Side-chain replacements in a minibinder against a DUF4174 domain

The surface this binder covered was a helix on a DUF4174 domain-containing protein from Haliscomenobacter sp., together with the strand and loops beside it. The binder was a 66-residue miniprotein that lay against it with its first and third helices. The structures and the effect of every replacement came from computer predictions, and nothing was measured.

Target: MHMLHYNRSSSFHFIYFIALGVLGSSTLFAQQLDPYRWKNRVLLIFAPDLPDNRLVDQLSLLDAERAGLADRDLKVLVLTPKGNIEFSAADSRHLYEVYKVGKETFMVILIGKDGTAKLRTKQPIAPAVLFDTIDAMPMRQAEKKRK

Starting binder: DENEEEMTPFLIEYIKKYGDPDIVNGEGPELSIMKMILKVLAELRKRGKTRPTKEEAKETYEELKQ

Computed backbone of the complex, before any changes:
């Protein structure tokens, strides 16, 4: 089905590109994450403020497991309502909207390589839980067989 | 000497330039860099520095990177 129905009728032409491919994927997968699609799994960490204790705890847990993150192509992105180095305040605000995160809420969301959310929690997540979730995915199983 | 938006980009560039080369030139340095920035900001807030200068942030980073 791929974008194969291209150049048919004009009305279906719009629906084909926008409704099926873009709305289904782009609405659930913020365009700010497009560089990671099909390359990385993404862990979004939303915090109300950069020196949030839960954020520091989460990053410390993950930093101790960097090899495991790299082996699973997991990119960690930190967001606050004011943005950060990777995202302007406007881009960060858009990510808050797309994933329905409150500005005073600590939230961790795992996004698969296919762009869909796999885990969502308001507390720091243990790396073991994160890895077990990733390792159960069919795409991860296929990656391990390629060695 | 205020403005947390300027502080984060400043610390990123400082750590990339003067930080531990095994970390900043290694695998996945973004996570380690962000962790250190957060520890610096948290330490400054713990010390009551709600509007730290860039010099205070550099000094705190150098203390923490041990």
């Amino acid at each position: 089905m791929h974008m194969l129905h291209y150049n048919r009728s004009s009305s279906f032409h719009f629906i084909y590109f926008i409704a099926l491919g873009v709305l289904g994927s782009s609405t659930l997968f913020a365009q700010q994450l497009d560089p990671y699609r099909w390359k990385n799994r993404v862990l979004l960490i939303f915090a109300p403020d950069l020196p949030d204790n839960r954020l520091v705890d989460q990053l410390s847990l993950l930093d101790a497991e960097r090899a495991g993150l790299a082996d699973r192509d997991l990119k960690v992105l930190v967001l606050t309502p004011k943005g950060n180095i990777e995202f302007s305040a406007a881009d960060s605000r858009h990510l808050y909207e797309v994933y329905k995160v409150g500005k005073e809420t600590f939230m961790v969301i795992l996004i698969g390589k296919d762009g869909t959310a796999k885990l969502r929690t308001k507390q720091p997540i243990a790396p073991a839980v994160l890895f077990d979730t990733i390792d159960a995915m069919p795409m991860r199983q296929a990656e391990k067989k390629r060695k | 000497d205020e403005n947390e938006e300027e502080m984060t980009p400043f610390l990123i560039e400082y750590i990339k330039k003067y930080g531990d080369p095994d970390i900043v030139n290694g695998e996945g340095p973004e996570l380690s860099i962000m962790k250190m920035i957060l520890k610096v900001l948290a330490e400054l807030r713990k010390r009551g520095k709600t509007r730290p200068t860039k010099e205070e942030a550099k000094e705190t980073y150098e203390e923490l990177k041990q």

The first variant combined I12F and K35Y, and its predicted affinity was higher than that of the starting design. In the binder's first helix, Phe12 rested on target Ile85, as Ile12 had. In the third, Tyr35 gave up the lysine's salt bridge with target Asp63 and lay against target Leu59 and Ser60. Binder Glu30 also lost its salt bridge to target Lys75, and binder Met34 its contact with Val78. Aromatic rings may have covered this partly nonpolar surface better, though neither could be credited alone. Both replacements entered the working design.

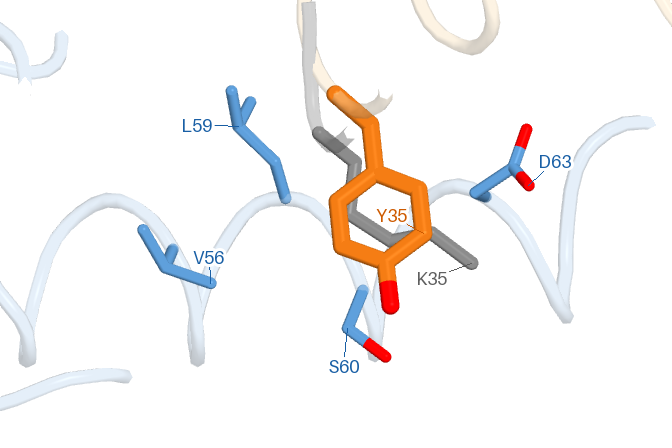
K35Y beside target Val56, Leu59, Ser60 and Asp63, with the old side chain gray, the new one orange and target residues blue. The close-ups each come from a single predicted structure, whose polar contacts are dashed; the text follows the consensus of the predictions, so the two can differ.

It would seem that E4Q with R45F left affinity far lower, and no reliable pose was predicted. Binder Glu4 had only grazed target Lys82, whereas Arg45, in the third helix, had paired with target Asp49 and leaned on Pro51. Phenylalanine cannot form that salt bridge, which made R45F the likelier cause.

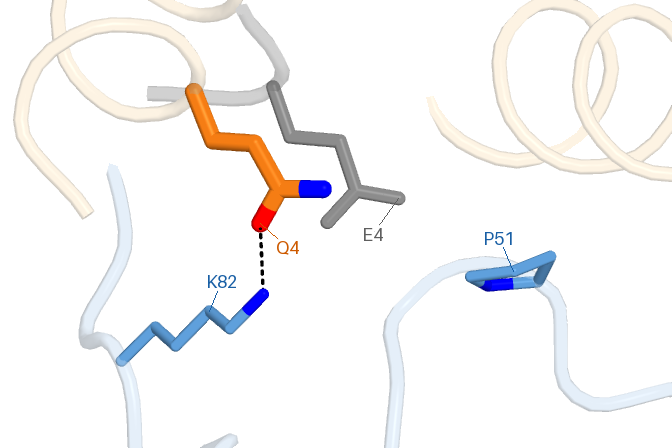
E4Q with target Pro51 and Lys82.

For predicted binding, G26P with L31I was harmful, leaving the binder's placement uncertain. Gly26 sat in a binder loop with no lasting target contact, while Leu31 nestled against target Leu62, Asp63 and Val76. Proline could have strained the loop, or isoleucine, which branches nearer the backbone, could have fitted that patch less well.

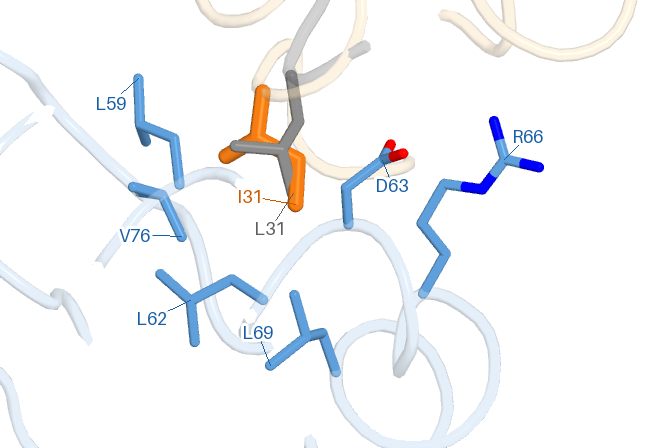
L31I near target Leu62, Asp63 and Val76.

With L31K alone, the binder was predicted to fall far short of the working design, and it had no dependable pose. Although target Asp63 offered a possible partner, lysine would have brought a charge against Leu62 and Val76. This suggested that position 31 needed a nonpolar side chain.

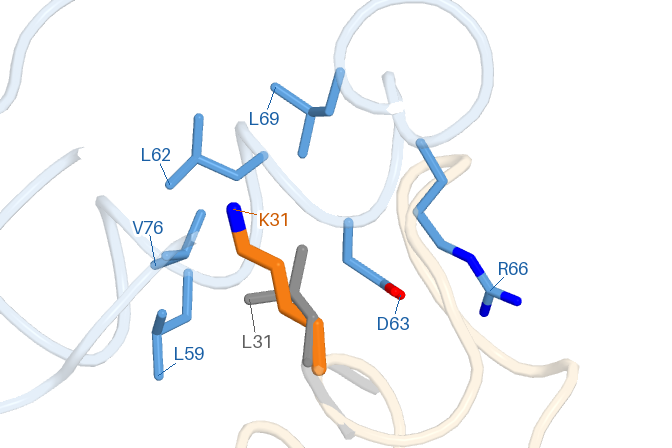
L31K overlaid on the earlier design's pose, near target Leu62, Asp63 and Val76.

The E13M variant was modelled as a much weaker binder, again without a trustworthy pose. Glu13, in the binder's first helix, had made no consistent contact with the target, so the interface did not explain the loss.

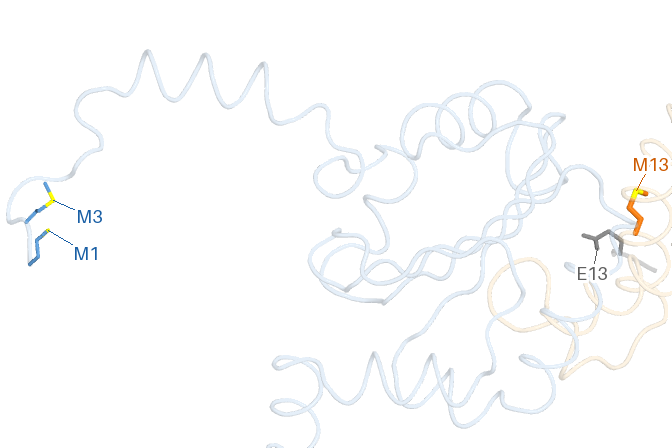
E13M with target Met1 and Met3.

Seemingly, the F12D variant's predicted affinity was far below the working design's, and its position on the target was unresolved. Binder Phe12 had covered target Ile85, as isoleucine did before it. A short, charged aspartate is costly to bury and probably could not do the same job.

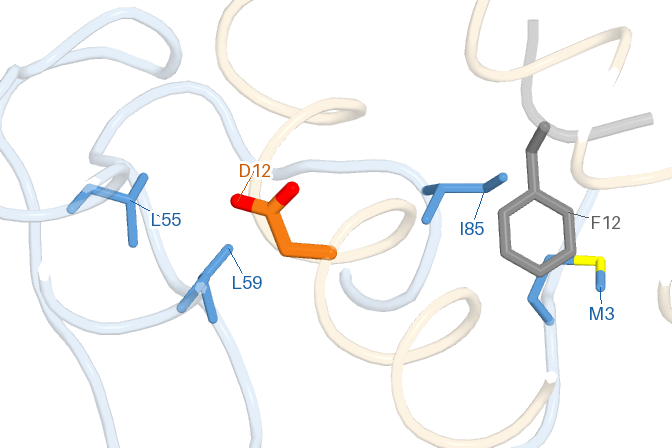
F12D overlaid on the earlier design's pose, near target Leu55, Leu59 and Ile85.

E13Y with Y35F appeared to leave affinity lower in the prediction. Binder Tyr13 stayed clear of the target, like the glutamate it replaced. Phe35 kept the tyrosine's contacts with target Leu59 and Ser60 and added Asp63. The missing hydroxyl might have mattered beside those polar residues, but E13M had already shown position 13 to be sensitive, so the cause stayed open.

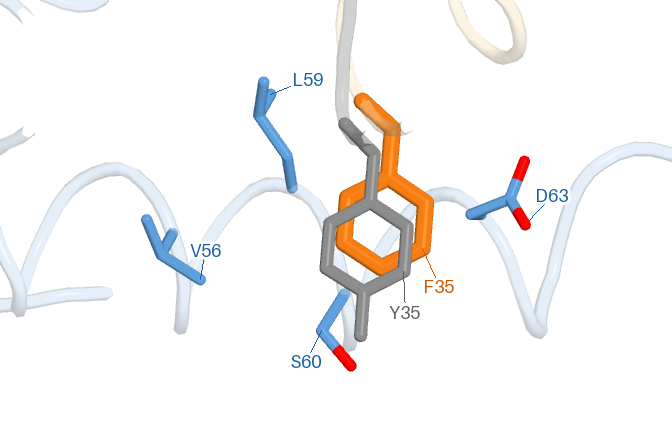
Y35F beside target Leu59, Ser60 and Asp63.

For computed binding, E30S with M34P was very harmful, and no clear pose emerged. Binder Glu30 no longer had a regular partner, but Met34 had rested on target Leu59 and Ile85. Proline would remove that long nonpolar side chain and, lacking a backbone NH, probably distort the third helix too.

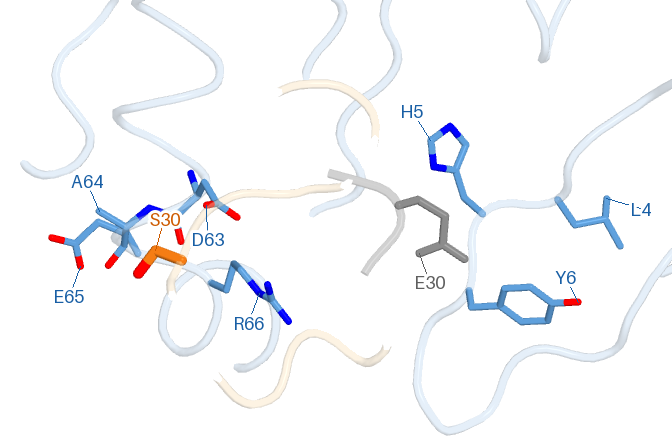
E30S overlaid on the earlier design's pose, near target Asp63, Glu65 and Arg66.

With E27L and R45F in place, the binder badly underperformed the working design in the model and could not be placed reliably. Glu27, in a binder loop, had touched target Ala70. This was the second large loss involving R45F, which cast more suspicion on breaking the salt bridge to target Asp49, though neither variant isolated it.

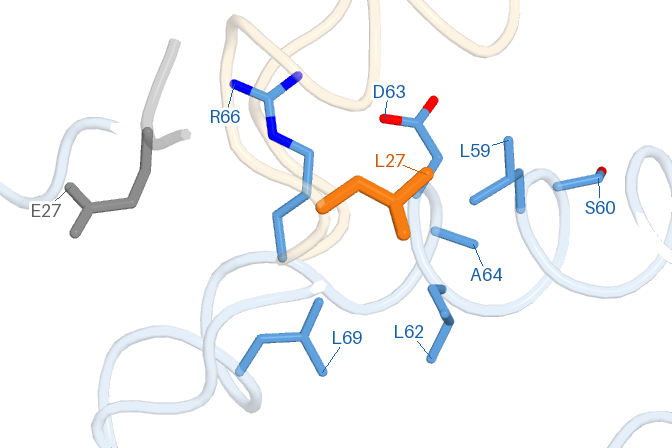
E27L overlaid on the earlier design's pose, near target Asp63, Arg66 and Leu69.

The variant carrying E30V and A42W was predicted to bind far more weakly, with no convincing pose. Binder Ala42 had just reached target Pro51, and a tryptophan there may have held the third helix away from that loop. Valine, a poor helix former, could also have contributed at position 30.

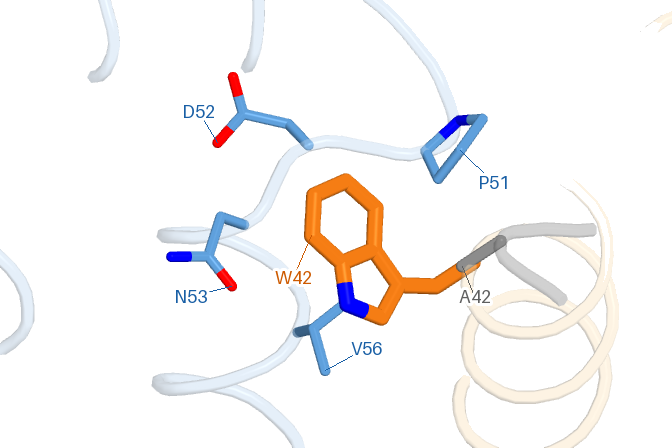
A42W beside target Pro51, Asp52, Asn53 and Val56.

Seemingly, L38S gave a much higher predicted affinity than the working design had. Leu38, midway along the binder's third helix, had pressed against target Leu50, Leu55, Val56 and Leu59. Serine exchanged all that for a hydrogen bond to the backbone of Leu50. Binder Ala42 settled onto target Pro51, while Met34 left Leu59. The smaller side chain probably let the helix sit closer to the target loop, where its hydroxyl found a partner. L38S joined the working design.

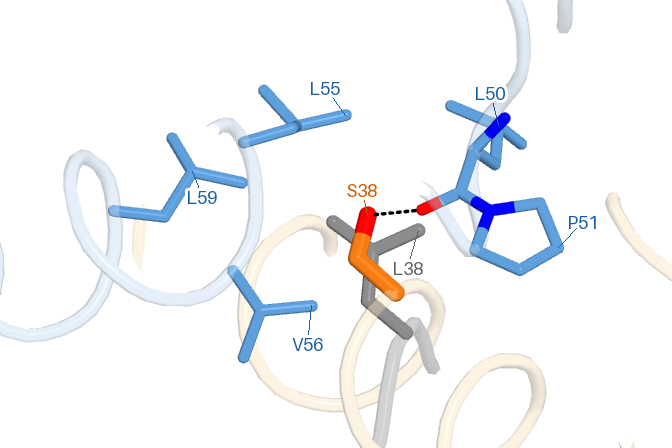
L38S among target Leu50, Pro51, Leu55, Val56 and Leu59.

It would seem that E4R left predicted affinity about where it was. Binder Glu4 now lay against target Leu50 and hydrogen-bonded to its backbone, but sat close to the like charge of Asp49. Arginine only brushed Asp49 and formed no salt bridge, so relief from repulsion may have been offset by the lost contacts. Glu4 stayed.

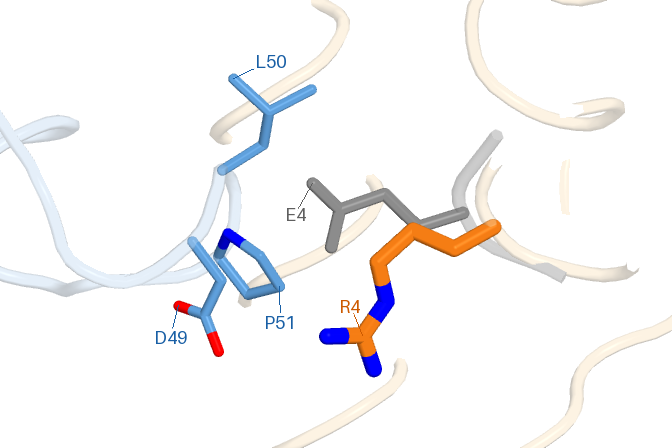
E4R beside target Asp49, Leu50 and Pro51.

For modelled binding, S38M with K39V was very harmful. Binder Met38 touched target Leu50, Pro51, Leu55 and Leu59 but lost the backbone hydrogen bond. Val39 did not keep the lysine's contact with target Val56, and binder Thr8 came off Leu50. K39V may have contributed, but the result fitted the earlier one with leucine: a large nonpolar residue at 38 made more contacts and fared worse than serine.

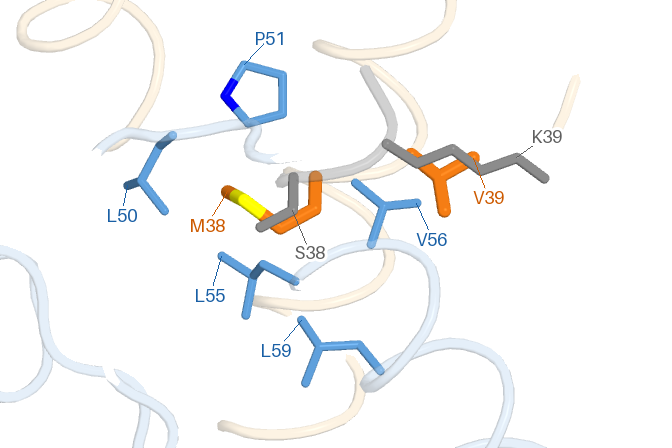
S38M and K39V with target Leu50, Pro51, Leu55, Val56 and Leu59.

With K39L in place, the binder roughly matched the working design in predicted binding. Binder Lys39 had leaned on target Val56, and leucine barely reached it. Neither the charge nor that contact seemed essential, which pointed further toward Met38 in the previous variant. Lys39 was retained.

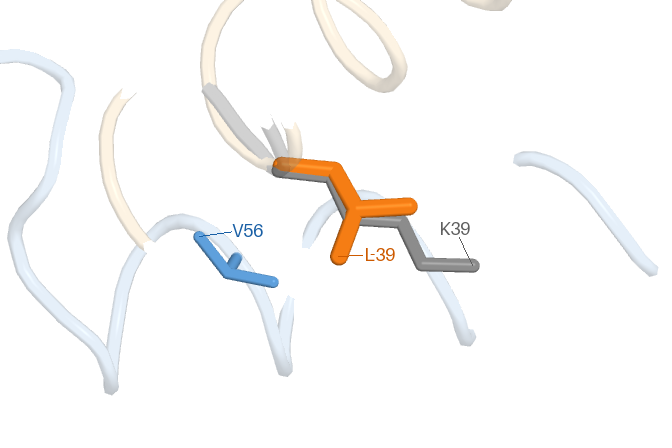
K39L beside target Val56.

The E4I variant was a stronger predicted binder than the working design. Ile4 only skimmed target Pro51, giving up the glutamate's contacts with Leu50 and its repulsion with Asp49. Binder Glu5 moved against Asp49 instead, and Glu2 also came near it, so simple charge relief did not explain the gain. The start of the first helix may have found a better seat on the loop. E4I was carried forward.

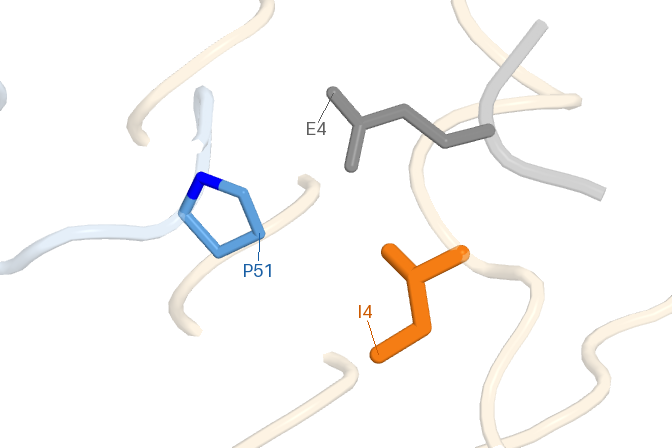
E4I near target Pro51, with the old binder overlaid on the new pose.

Seemingly, S32D put predicted affinity far below the working design's. Ser32, in the binder's third helix, had hydrogen-bonded to both target Asp63 and Arg66, and aspartate held neither. It might have suited the arginine, but was probably repelled by Asp63. Binder Leu31 also lost Asp63 and Lys39 lost Val56, while Met34 gained Leu50, suggesting that the helix had shifted.

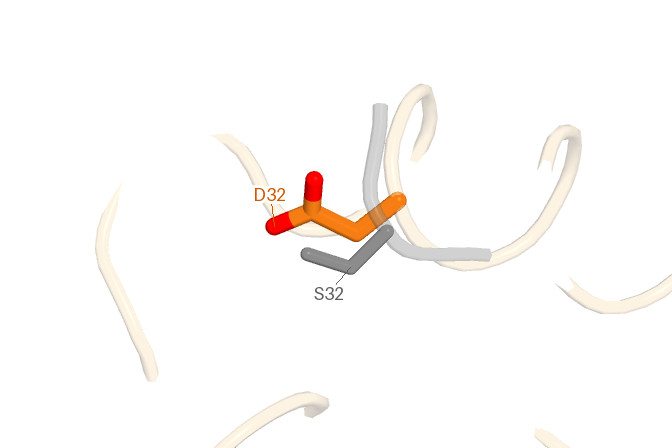
S32D, with the old binder overlaid on the new pose.

L41F appeared to leave computed affinity essentially unchanged. Binder Phe41 covered target Leu50 and Pro51 just as leucine had. Elsewhere, binder Met34 traded Val78 for Leu50, Thr8 lost Leu50 and Leu31 lost Asp63. The ring seemed to be accommodated without benefit, and Leu41 stayed.

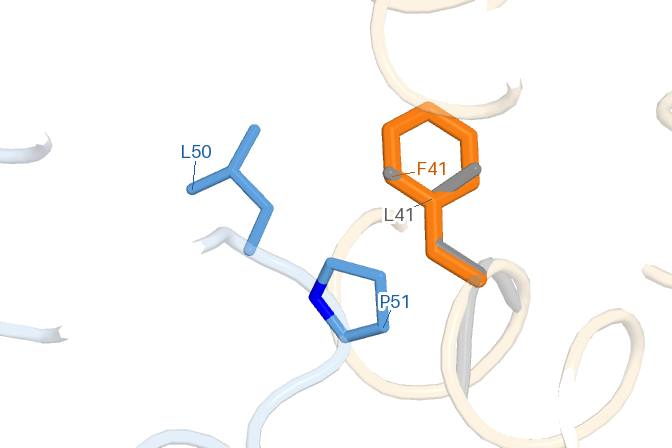
L41F beside target Leu50 and Pro51.

The best design overall carried E4I, I12F, K35Y and L38S. It was predicted to bind far better than the starting design, with a confidently modelled interface.

Final binder: DENIEEMTPFLFEYIKKYGDPDIVNGEGPELSIMYMISKVLAELRKRGKTRPTKEEAKETYEELKQ

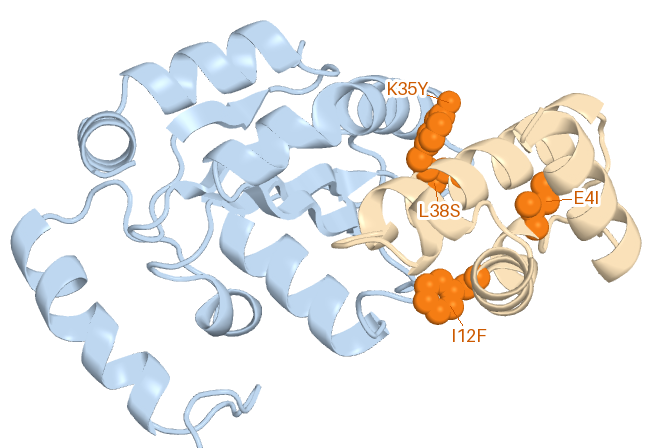
The final complex, with the target pale blue, the binder pale orange and side chains that differ from the start as orange spheres.

At the target's Asp49 to Pro51 loop, the predictions favored a small hydrogen-bonding residue at binder position 38, with leucine or phenylalanine at 41. Ala42 against Pro51 and Arg45 paired with Asp49 also looked worth keeping, though they were only replaced in combinations. Binder Glu5 and Thr8 lay against the same loop, and isoleucine did better at position 4 than either charged residue tried there on its own.

Along the target helix, the predictions favored binder Leu31 against Leu62 and the neighboring strand's Val76, and a neutral Ser32 bridging Asp63 and Arg66. Tyr35 covered Leu59 and Ser60, although its own contribution was never isolated. Around target Ile85, they favored nonpolar side chains, supplied by binder Phe12 and Met34. They argued against lysine at 31, aspartate at 12 or 32, bulk at 38 and probably 42, and proline within the third helix. Replacing Glu13 also looked risky, even though it had no steady partner on the target.